The target is the type VI secretion system tube protein Hcp, from Myxococcota.

Target sequence: MPLSAYLRLVGERQGEIRGSVTQKGREGSILVTEVFHSLVGPRDPVTGRPTGKRMHKPFIVTKDLDRSTPLLLSILSHNESIPRWELQFYRSIAIGVERPVFTVQLTNANISSIQFHMLNVRNPGQSRLPEQEEVAFTYQKVVWTWNDGGLSAEDDWLTPR

Starting nanobody sequence: AVQLQASGGGFVQPGGSLRLSCAASGFTSSIGSMGWFRQAPGKEREFVSAIIWKFGDAYYADSVKGRFTISRDNSKNTVYLQMNSLRAEDTATYYCAASKLWFGRSEEEYAYWGQGTQVTVSS

The two are predicted to dock like this:
Amino acid sequence: MPLSAYLRLVGERQGEIRGSVTQKGREGSILVTEVFHSLVGPRDPVTGRPTGKRMHKPFIVTKDLDRSTPLLLSILSHNESIPRWELQFYRSIAIGVERPVFTVQLTNANISSIQFHMLNVRNPGQSRLPEQEEVAFTYQKVVWTWNDGGLSAEDDWLTPR
Amino acid sequence: AVQLQASGGGFVQPGGSLRLSCAASGFTSSIGSMGWFRQAPGKEREFVSAIIWKFGDAYYADSVKGRFTISRDNSKNTVYLQMNSLRAEDTATYYCAASKLWFGRSEEEYAYWGQGTQVTVSS
């Protein structure tokens, strides 16, 4: 059963950007409720063959507003670099047992956008949802790791492909 | 398999200093971070400090911030914990641990563990 994801990151100026998670073992992380990321290889629409270098789209996370919100705004407004960024995806593997199963690490990231939103609180299907923000991260290097057994892949923007 | 050997524990007076060492051997290329946990009698094991192996970024539990400094020597596959301004509440068995992650804070995020080394702070 998929659960939420948890983000930890360090700003070059501010140091650790602490979120509001208080759960034991994840204290000070940022709760992430949605992730969207794509890596696109351009292809000939007729033959399907590669036609150019892969393109990395920003890594986008959705989170509730929390104590990290003004700190992340400061990162964007001051163009502060994010040397280290790590997102862990958790799953419930048994009743009361949660494990991190997948990890994404970004090196030398930056924030490219922050979008705040609150859904219509008078709509019964949406009234329990907190205010949220979408934070988009660009990066120089990404590593994907399946935690069990350490199977990983990486891509470095500075490495020719 | 990674094997961890911790050393440097001992007895020290309050306000004193100790330096712990943790040497890693075996298949160390898979290490993302190394760090320290501690366990006092009757208490749960708690995170103390860790360092990102490749990059040297260090982070600390709030209870030790400003007093402890973690460092690494990649040529010796060794991590050090310099513990200054020691207090009675720092008395514990200290365990070295290694993780594939950069920011592990819980025991379950650390796959490899050394034998403990005792630190006792008493007047």
């Amino acid at each position: 059963m998929p659960l939420s994801a948890y983000l930890r990151l360090v700003g070059e100026r501010q140091g650790e950007i602490r979120g509001s998670v208080t759960q034991k073992g994840r204290e000070g992380s940022i709760l992430v409720t949605e992730v969207f990321h794509s890596l696109v290889g351009p292809r000939d629409p007729v033959t399907g063959r590669p036609t150019g270098k892969r393109m990395h789209k920003p890594f986008i996370v959705t989170k509730d507003l929390d104590r990290s919100t003004p700190l992340l705004l400061s990162i964007l407004s001051h163009n502060e670099s994010i040397p280290r960024w790590e997102l862990q995806f958790y799953r419930s593997i048994a009743i009361g047992v949660e494990r991190p199963v997948f990890t994404v690490q970004l090196t030398n990231a930056n924030i490219s956008s922050i979008q705040f939103h609150m859904l219509n609180v008078r709509n019964p299907g949406q009234s329990r949802l907190p205010e949220q923000e979408e934070v988009a991260f660009t990066y120089q290097k990404v590593v994907w790791t399946w935690n069990d057994g350490g199977l990983s892949a990486e891509d470095d923007w500075l490495t020719p492909r | 398999a990674v094997q961890l050997q911790a050393s440097g524990g001992g007895f020290v007076q309050p306000g004193g200093s100790l330096r712990l060492s943790c040497a890693a051997s075996g298949f160390t290329s898979s290490i993302g971070s190394m760090g320290w946990f501690r366990q006092a009698p009757g208490k749960e094991r708690e995170f103390v400090s860790a360092i990102i192996w490749k990059f040297g970024d260090a982070y600390y539990a709030d209870s030790v911030k400003g007093r402890f400094t973690i460092s690494r020597d990649n040529s010796k596959n060794t991590v050090y914990l310099q513990m200054n301004s020691l207090r009675a509440e720092d008395t514990a068995t200290y365990y070295c641990a290694a993780s594939k992650l950069w920011f592990g804070r819980s025991e379950e995020e650390y796959a490899y563990w050394g034998q403990g080394t005792q630190v006792t702070v008493s007047s």

Nothing here was measured: every structure and outcome comes from a structure prediction model.

Q: What does Lys100Thr/Leu101Met, in the binder's CDR3, do to the starting design?

A: The model finds this candidate far more likely to bind. Lys100 rested on target Gly150, whereas Thr100 sits against Thr145 and hydrogen-bonds to Asn147 and, through the backbone, Gln105. Binder residue 101 shifts from target Thr103 to Glu86 and Gln88. Elsewhere, binder Ser30 reaches target Gly150, and binder Glu109 loses its hydrogen bond to target Gln88. The new bonds may explain the gain, though neither swap is isolated. Both carry forward into the parent, our running best.

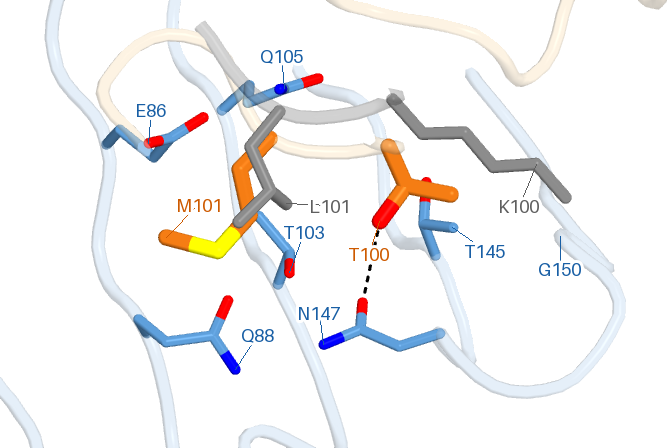
Lys100Thr/Leu101Met, with old side chains gray, new ones orange and target residues, including Gln88, Gln105 and Asn147, blue. The close-ups each come from a single predicted structure, whose polar contacts are dashed; some don't hold up in repeat predictions, and the text doesn't count them.

Q: How does Trp102Phe/Arg105Lys, in the same loop, fare?

A: Binding becomes far less likely, by the model, and the parent stays. Trp102 lay against target Arg84, Trp85, Gln105 and Leu106, while Arg105 paired with target Glu16. The candidate cannot be placed reliably. A smaller ring may fill tryptophan's site poorly, but either swap could be responsible.

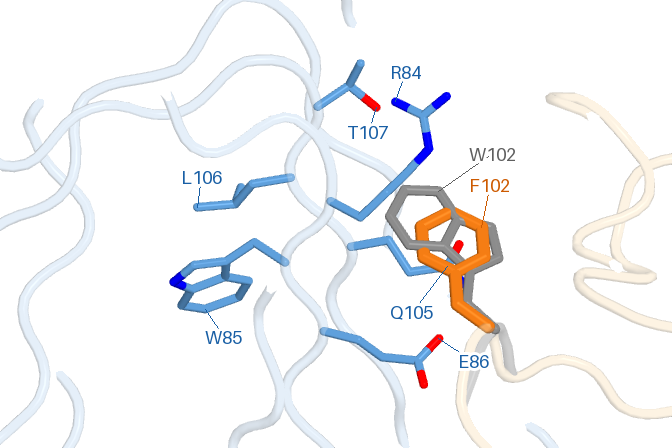
Trp102Phe beside target Arg84, Trp85, Glu86, Gln105 and Leu106.

Q: What about shortening a CDR3 acid with Glu109Asp?

A: This candidate is predicted to be more likely to bind, and becomes the parent. Asp109 keeps glutamate's hydrogen bond to target Tyr90 and also nestles against that residue, although binder Met101 loses touch with target Glu86. The shorter side chain seems to fit more snugly.

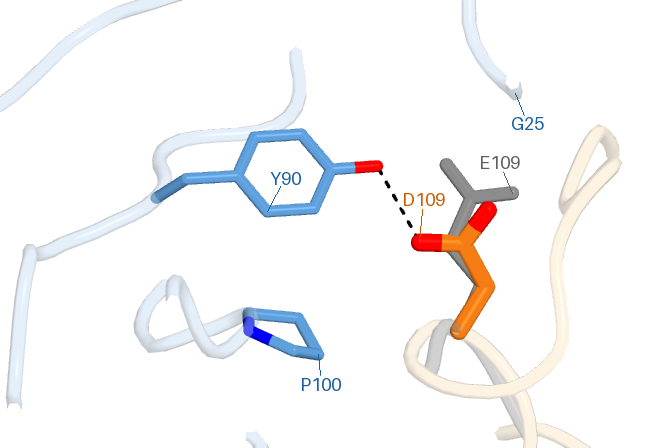
Glu109Asp with target Gly25, Tyr90 and Pro100.

Q: What happens with Thr100Arg?

A: The model makes it far less likely to bind than the parent, so threonine stays. Arginine retains the backbone bond to target Gln105 but trades Thr145 and Asn147 for Gly150, where lysine also rested. A short polar side chain apparently suits this spot better than a long positive one.

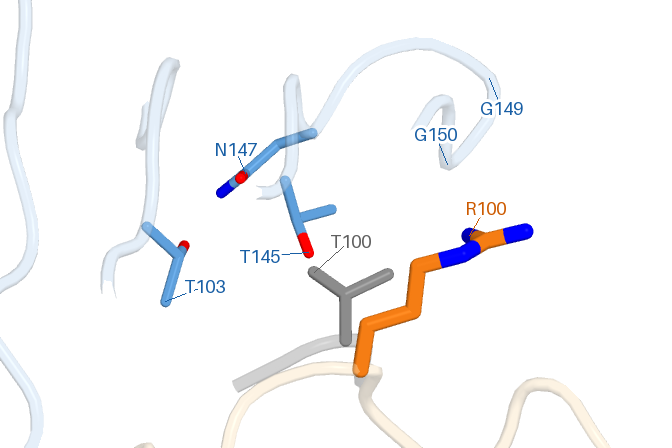
Thr100Arg near target Thr145, Asn147 and Gly150.

Q: And Asp109Met?

A: Predicted binding is far less likely, and the swap is dropped. Methionine cannot replace aspartate's hydrogen bond to target Tyr90 and only grazes the surrounding surface. Binder Thr100 also loses its bond to target Asn147.

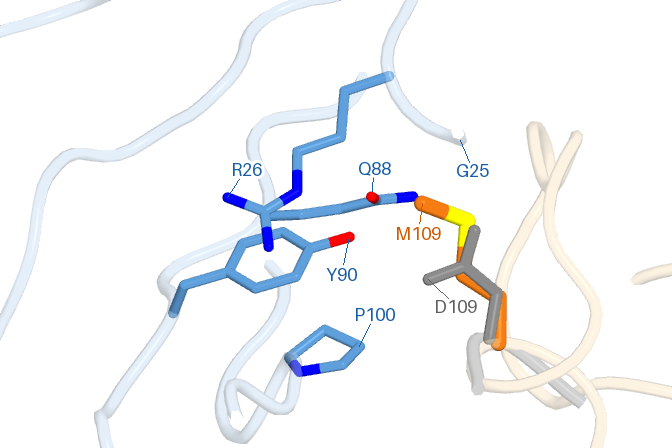
Asp109Met among target Arg26, Gln88, Tyr90 and Pro100.

Q: What comes of Asp57Ser/Phe103Lys, spanning CDR2 and CDR3?

A: The pair is far less likely to bind, by the model, and is set aside. Asp57 formed a salt bridge with target Arg84, and Phe103 lay on target Arg8, Val10, Arg84 and Glu86. No dependable arrangement emerges for the candidate. Removing an acid and adding a positive charge near these arginines could both hurt.

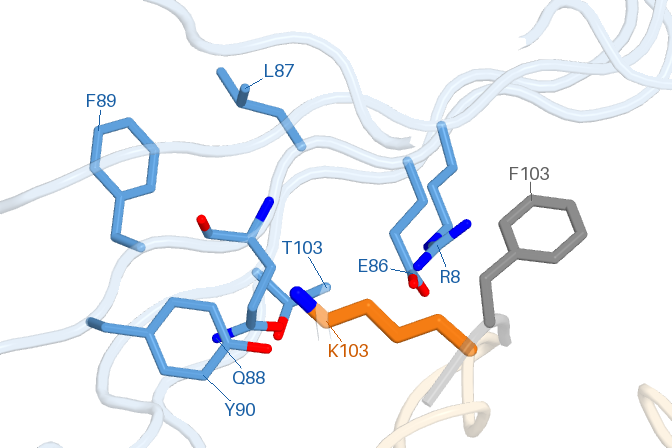
Phe103Lys, with the candidate overlaid on the parent's pose, near target Arg8, Glu86 and Gln88.

Q: Where does Met101Arg/Phe103Trp lead?

A: To a candidate the model considers far less likely to bind, so the parent stands. Arg101 keeps methionine's contact with target Gln88 and adds a salt bridge to Glu86 and hydrogen bonds to Gln88 and Tyr90. Trp103 adds target Trp85 to phenylalanine's partners. However, binder Thr100 loses its bond to target Asn147, and binder Ser30 and Ile52 lose their packing. The larger residues may gain local contacts at the expense of the overall fit.

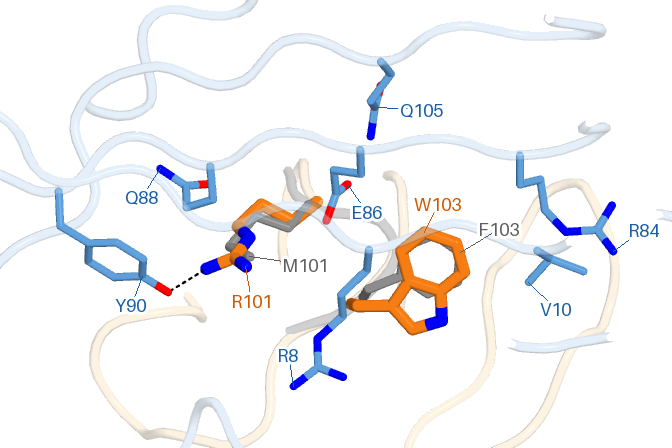
Met101Arg/Phe103Trp with target Arg8, Val10, Arg84, Glu86, Gln88 and Tyr90.

Q: What is the effect of Ile52Trp in CDR2?

A: It leaves the design far less likely to bind in the prediction, and isoleucine stays. Both side chains lean on target Arg84, so the contacts do not explain the drop.

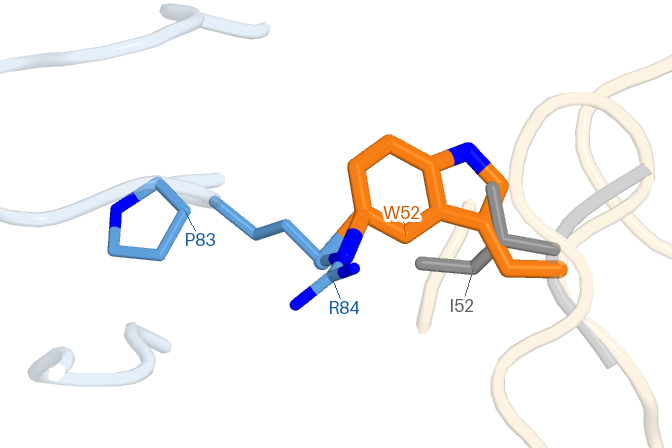
Ile52Trp next to target Pro83 and Arg84.

Q: How about Asp57Trp/Ser106Leu?

A: By the model, binding is far less likely, and neither swap is kept. Leu106 settles on target Gly25 and Arg26, where serine only brushed Gly25. Trp57 touches target Val10 and Arg84 but gives up aspartate's salt bridge. Binder Ile52 and Phe103 also come off that arginine, and binder Glu44 loses its salt bridge to target Lys24. The added packing probably cannot repay these losses.

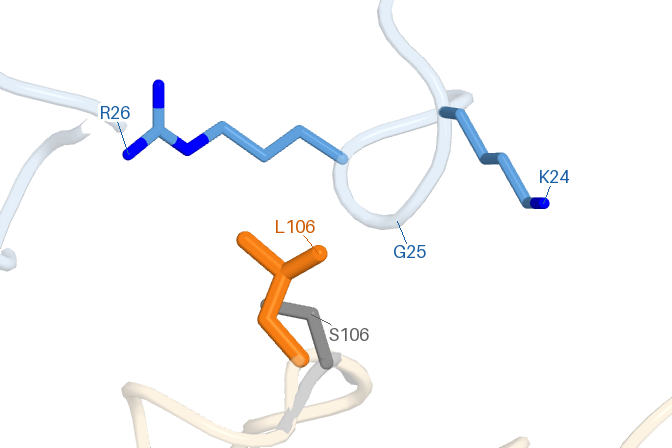
Ser106Leu by target Lys24, Gly25 and Arg26.

Q: What does Ile52Asp/Met101Leu do?

A: The candidate comes out far less likely to bind in the model, leaving the parent unchanged. Asp52 keeps isoleucine's contact with target Arg84 and adds a salt bridge. Leu101 touches target Glu86 and Thr103 as well as Gln88, while binder Ser30 leaves target Gly150. These mostly favorable-looking changes do not account for the result.

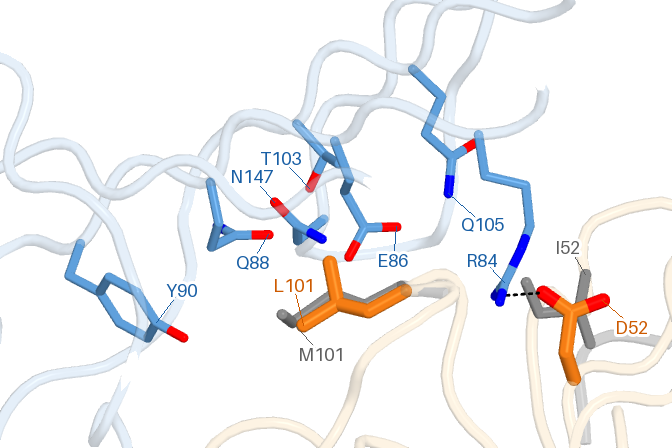
Ile52Asp/Met101Leu with target Arg84, Glu86, Gln88 and Thr103.

Q: How does Trp102Phe/Ser106Asp compare with the parent?

A: It is predicted to be far less likely to bind and goes no further. The model finds no trustworthy placement for it. Ser106 hardly met target Gly25, whereas Trp102 made broad contact, so losing tryptophan is the likelier cause, though the new acid may contribute.

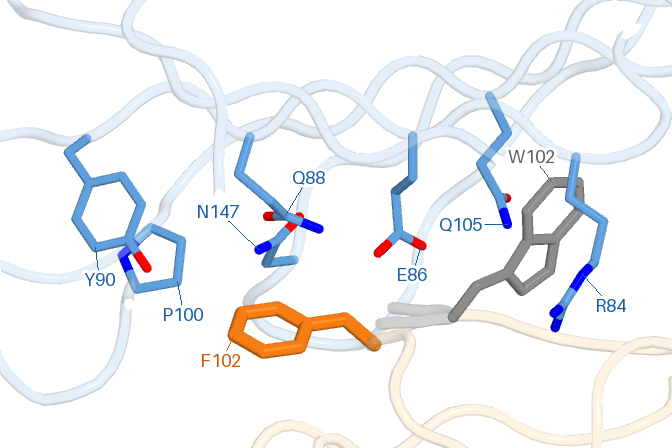
Trp102Phe with target Arg84, Glu86, Gln88 and Gln105.

Q: What changes with Lys54Arg in CDR2?

A: The candidate is about as likely to bind as the parent, by the model, and lysine is retained. Arginine gains a salt bridge to target Glu154 but, like lysine, sits near the positive charge of target Lys141. The extra pairing brings no evident benefit.

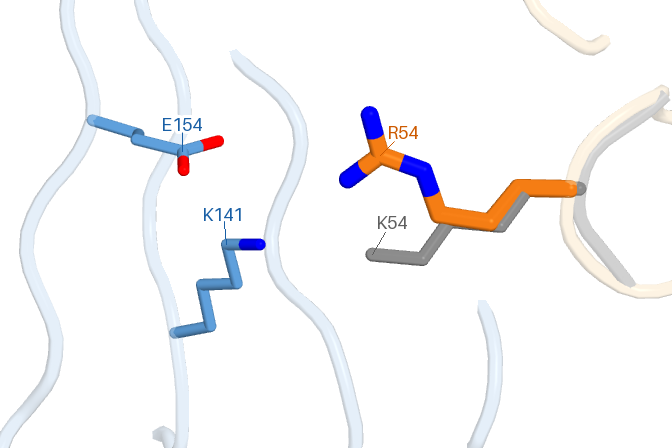
Lys54Arg with target Lys141 and Glu154.

Q: And Met101Ala/Arg105Gln?

A: The model rates this pair far less likely to bind, so it is discarded. Gln105 replaces a like-charge encounter with target Arg8 by a hydrogen bond, which looks helpful. But alanine scarcely reaches target Gln88, where methionine packed, and binder Thr100 loses its bond to target Asn147. Those losses may outweigh the relief.

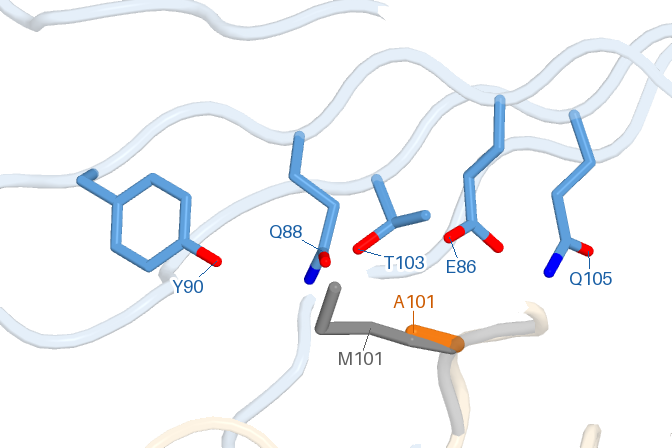
Met101Ala near target Glu86, Gln88 and Gln105.

Q: What does Met101Lys do by itself?

A: It makes binding far less likely, according to the model, and methionine stays. Lysine rests on target Glu86 instead of Gln88. Binder Trp102 stops packing against target Glu86, and binder Thr100 and Asp109 lose their hydrogen bonds to target Asn147 and Tyr90. This suggests that residue 101 helps seat the whole loop.

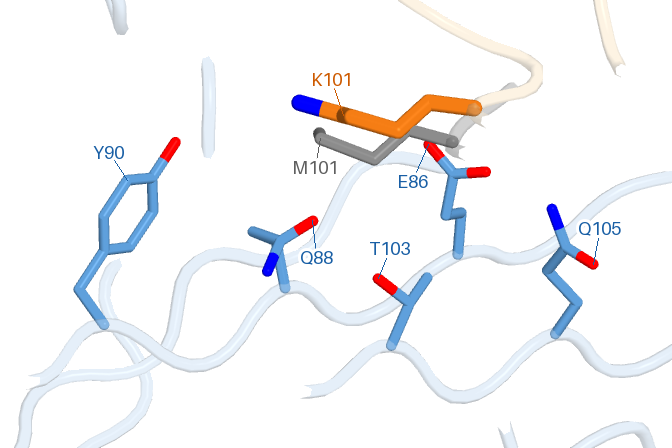
Met101Lys beside target Glu86, Gln88 and Tyr90.

Q: What follows from Gly104Tyr/Ser106Ala?

A: The design is far less likely to bind in the prediction, and the parent holds. Gly104 and Ser106 only skimmed target Glu86 and Gly25, respectively, and the candidate has no reliable structure to compare. Perhaps the loop needs glycine's small size or flexibility, but the contacts cannot say.

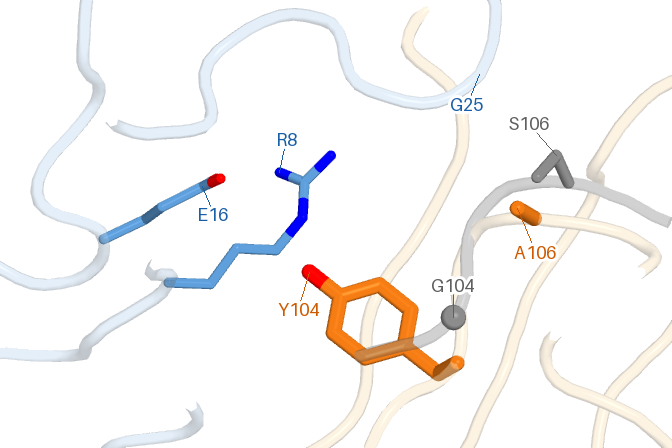
Gly104Tyr/Ser106Ala, overlaid on the parent's pose, with target Arg8, Glu16 and Gly25.

Q: How does Trp102His fare?

A: Far less likely to bind, says the model, so tryptophan remains. It spanned target Arg84, Trp85, Glu86, Gln105 and Leu106, and with histidine the binder finds no convincing position. This swap isolates residue 102 and, consistent with both phenylalanine candidates, suggests that a smaller ring is not enough.

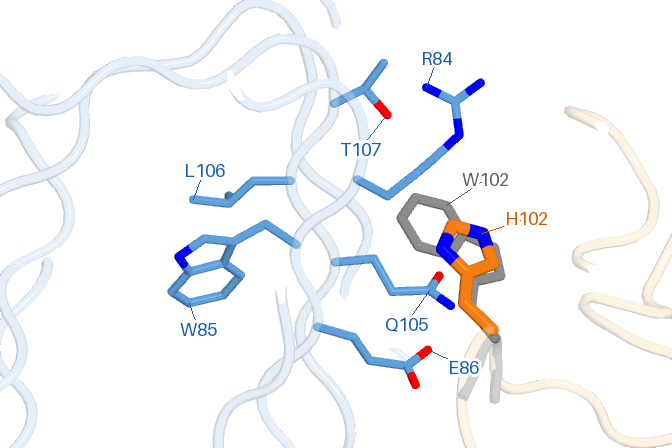
Trp102His among target Arg84, Trp85, Glu86, Gln105 and Leu106.

Q: What about Phe103Val/Glu108Asp?

A: Modelled binding is far less likely, and neither swap carries forward. Phe103 covered the patch around target Val10, while Glu108 paired with target Arg26 and touched Pro100. Shorter side chains might fall short at either site, but the candidate's placement is too uncertain to tell.

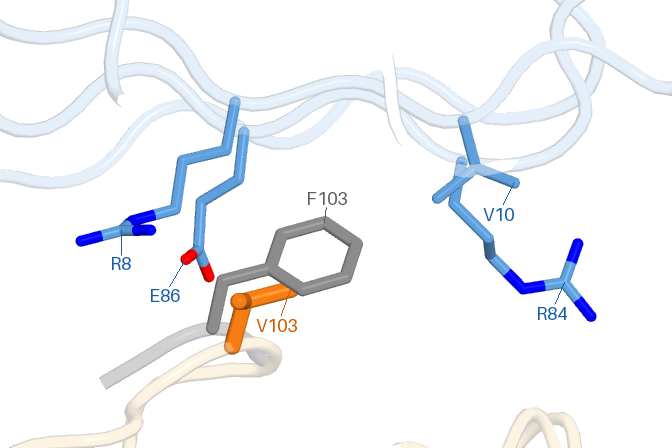
Phe103Val with target Arg8, Val10, Arg84 and Glu86.

Q: What happens with Phe103Lys alone?

A: The candidate is far less likely to bind, by the model, and the parent is kept. The binder docks differently: Lys103 still touches target Val10 but leaves Arg8, Arg84 and Glu86 for Gly15 and the backbones of Glu12 and Glu16. A positive side chain is plausibly unwelcome between the target's arginines.

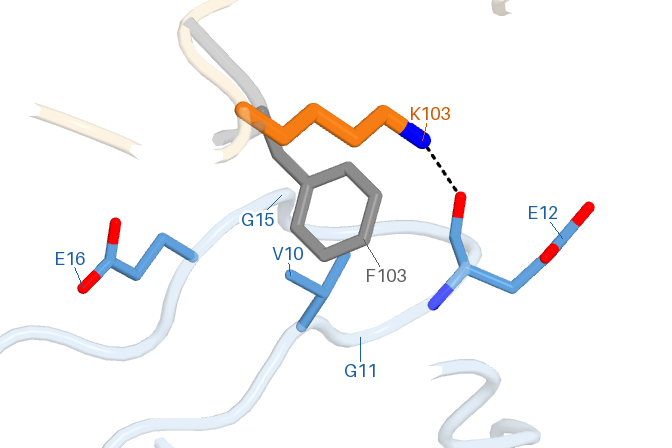
Phe103Lys, with the parent overlaid on the candidate's pose, near target Val10, Glu12, Gly15 and Glu16.

The best design overall carries Lys100Thr/Leu101Met/Glu109Asp. The model is confident in its interface and finds it far more likely to bind than the start.

Final sequence: AVQLQASGGGFVQPGGSLRLSCAASGFTSSIGSMGWFRQAPGKEREFVSAIIWKFGDAYYADSVKGRFTISRDNSKNTVYLQMNSLRAEDTATYYCAASTMWFGRSEEDYAYWGQGTQVTVSS

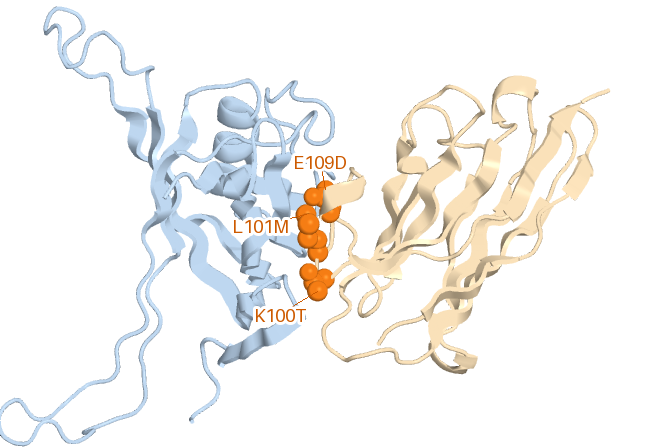
The final complex, target pale blue and binder pale orange, with the side chains from Lys100Thr/Leu101Met/Glu109Asp as orange spheres.

For this target, the predictions favor a CDR3 that lays large aromatic side chains across Hcp's strands. Binder Trp102 covers target Arg84 to Glu86, Gln105 and Leu106, binder Phe103 reaches target Arg8 and Val10, and both make backbone hydrogen bonds to target Glu86. Around them, the preferred binder residues are a small polar threonine at 100 for target Asn147, a flexible, uncharged methionine at 101 for target Gln88, and a short acid at 109 for target Tyr90. In CDR2, the best design keeps Ile52, Phe55 and Asp57 gathered around target Arg84.

The predictions disfavor smaller rings at binder position 102, positive charges at 100, 101 or 103, tryptophan at 52 and methionine at 109. They also give little reason to chase extra salt bridges or packing when existing contacts are lost in exchange.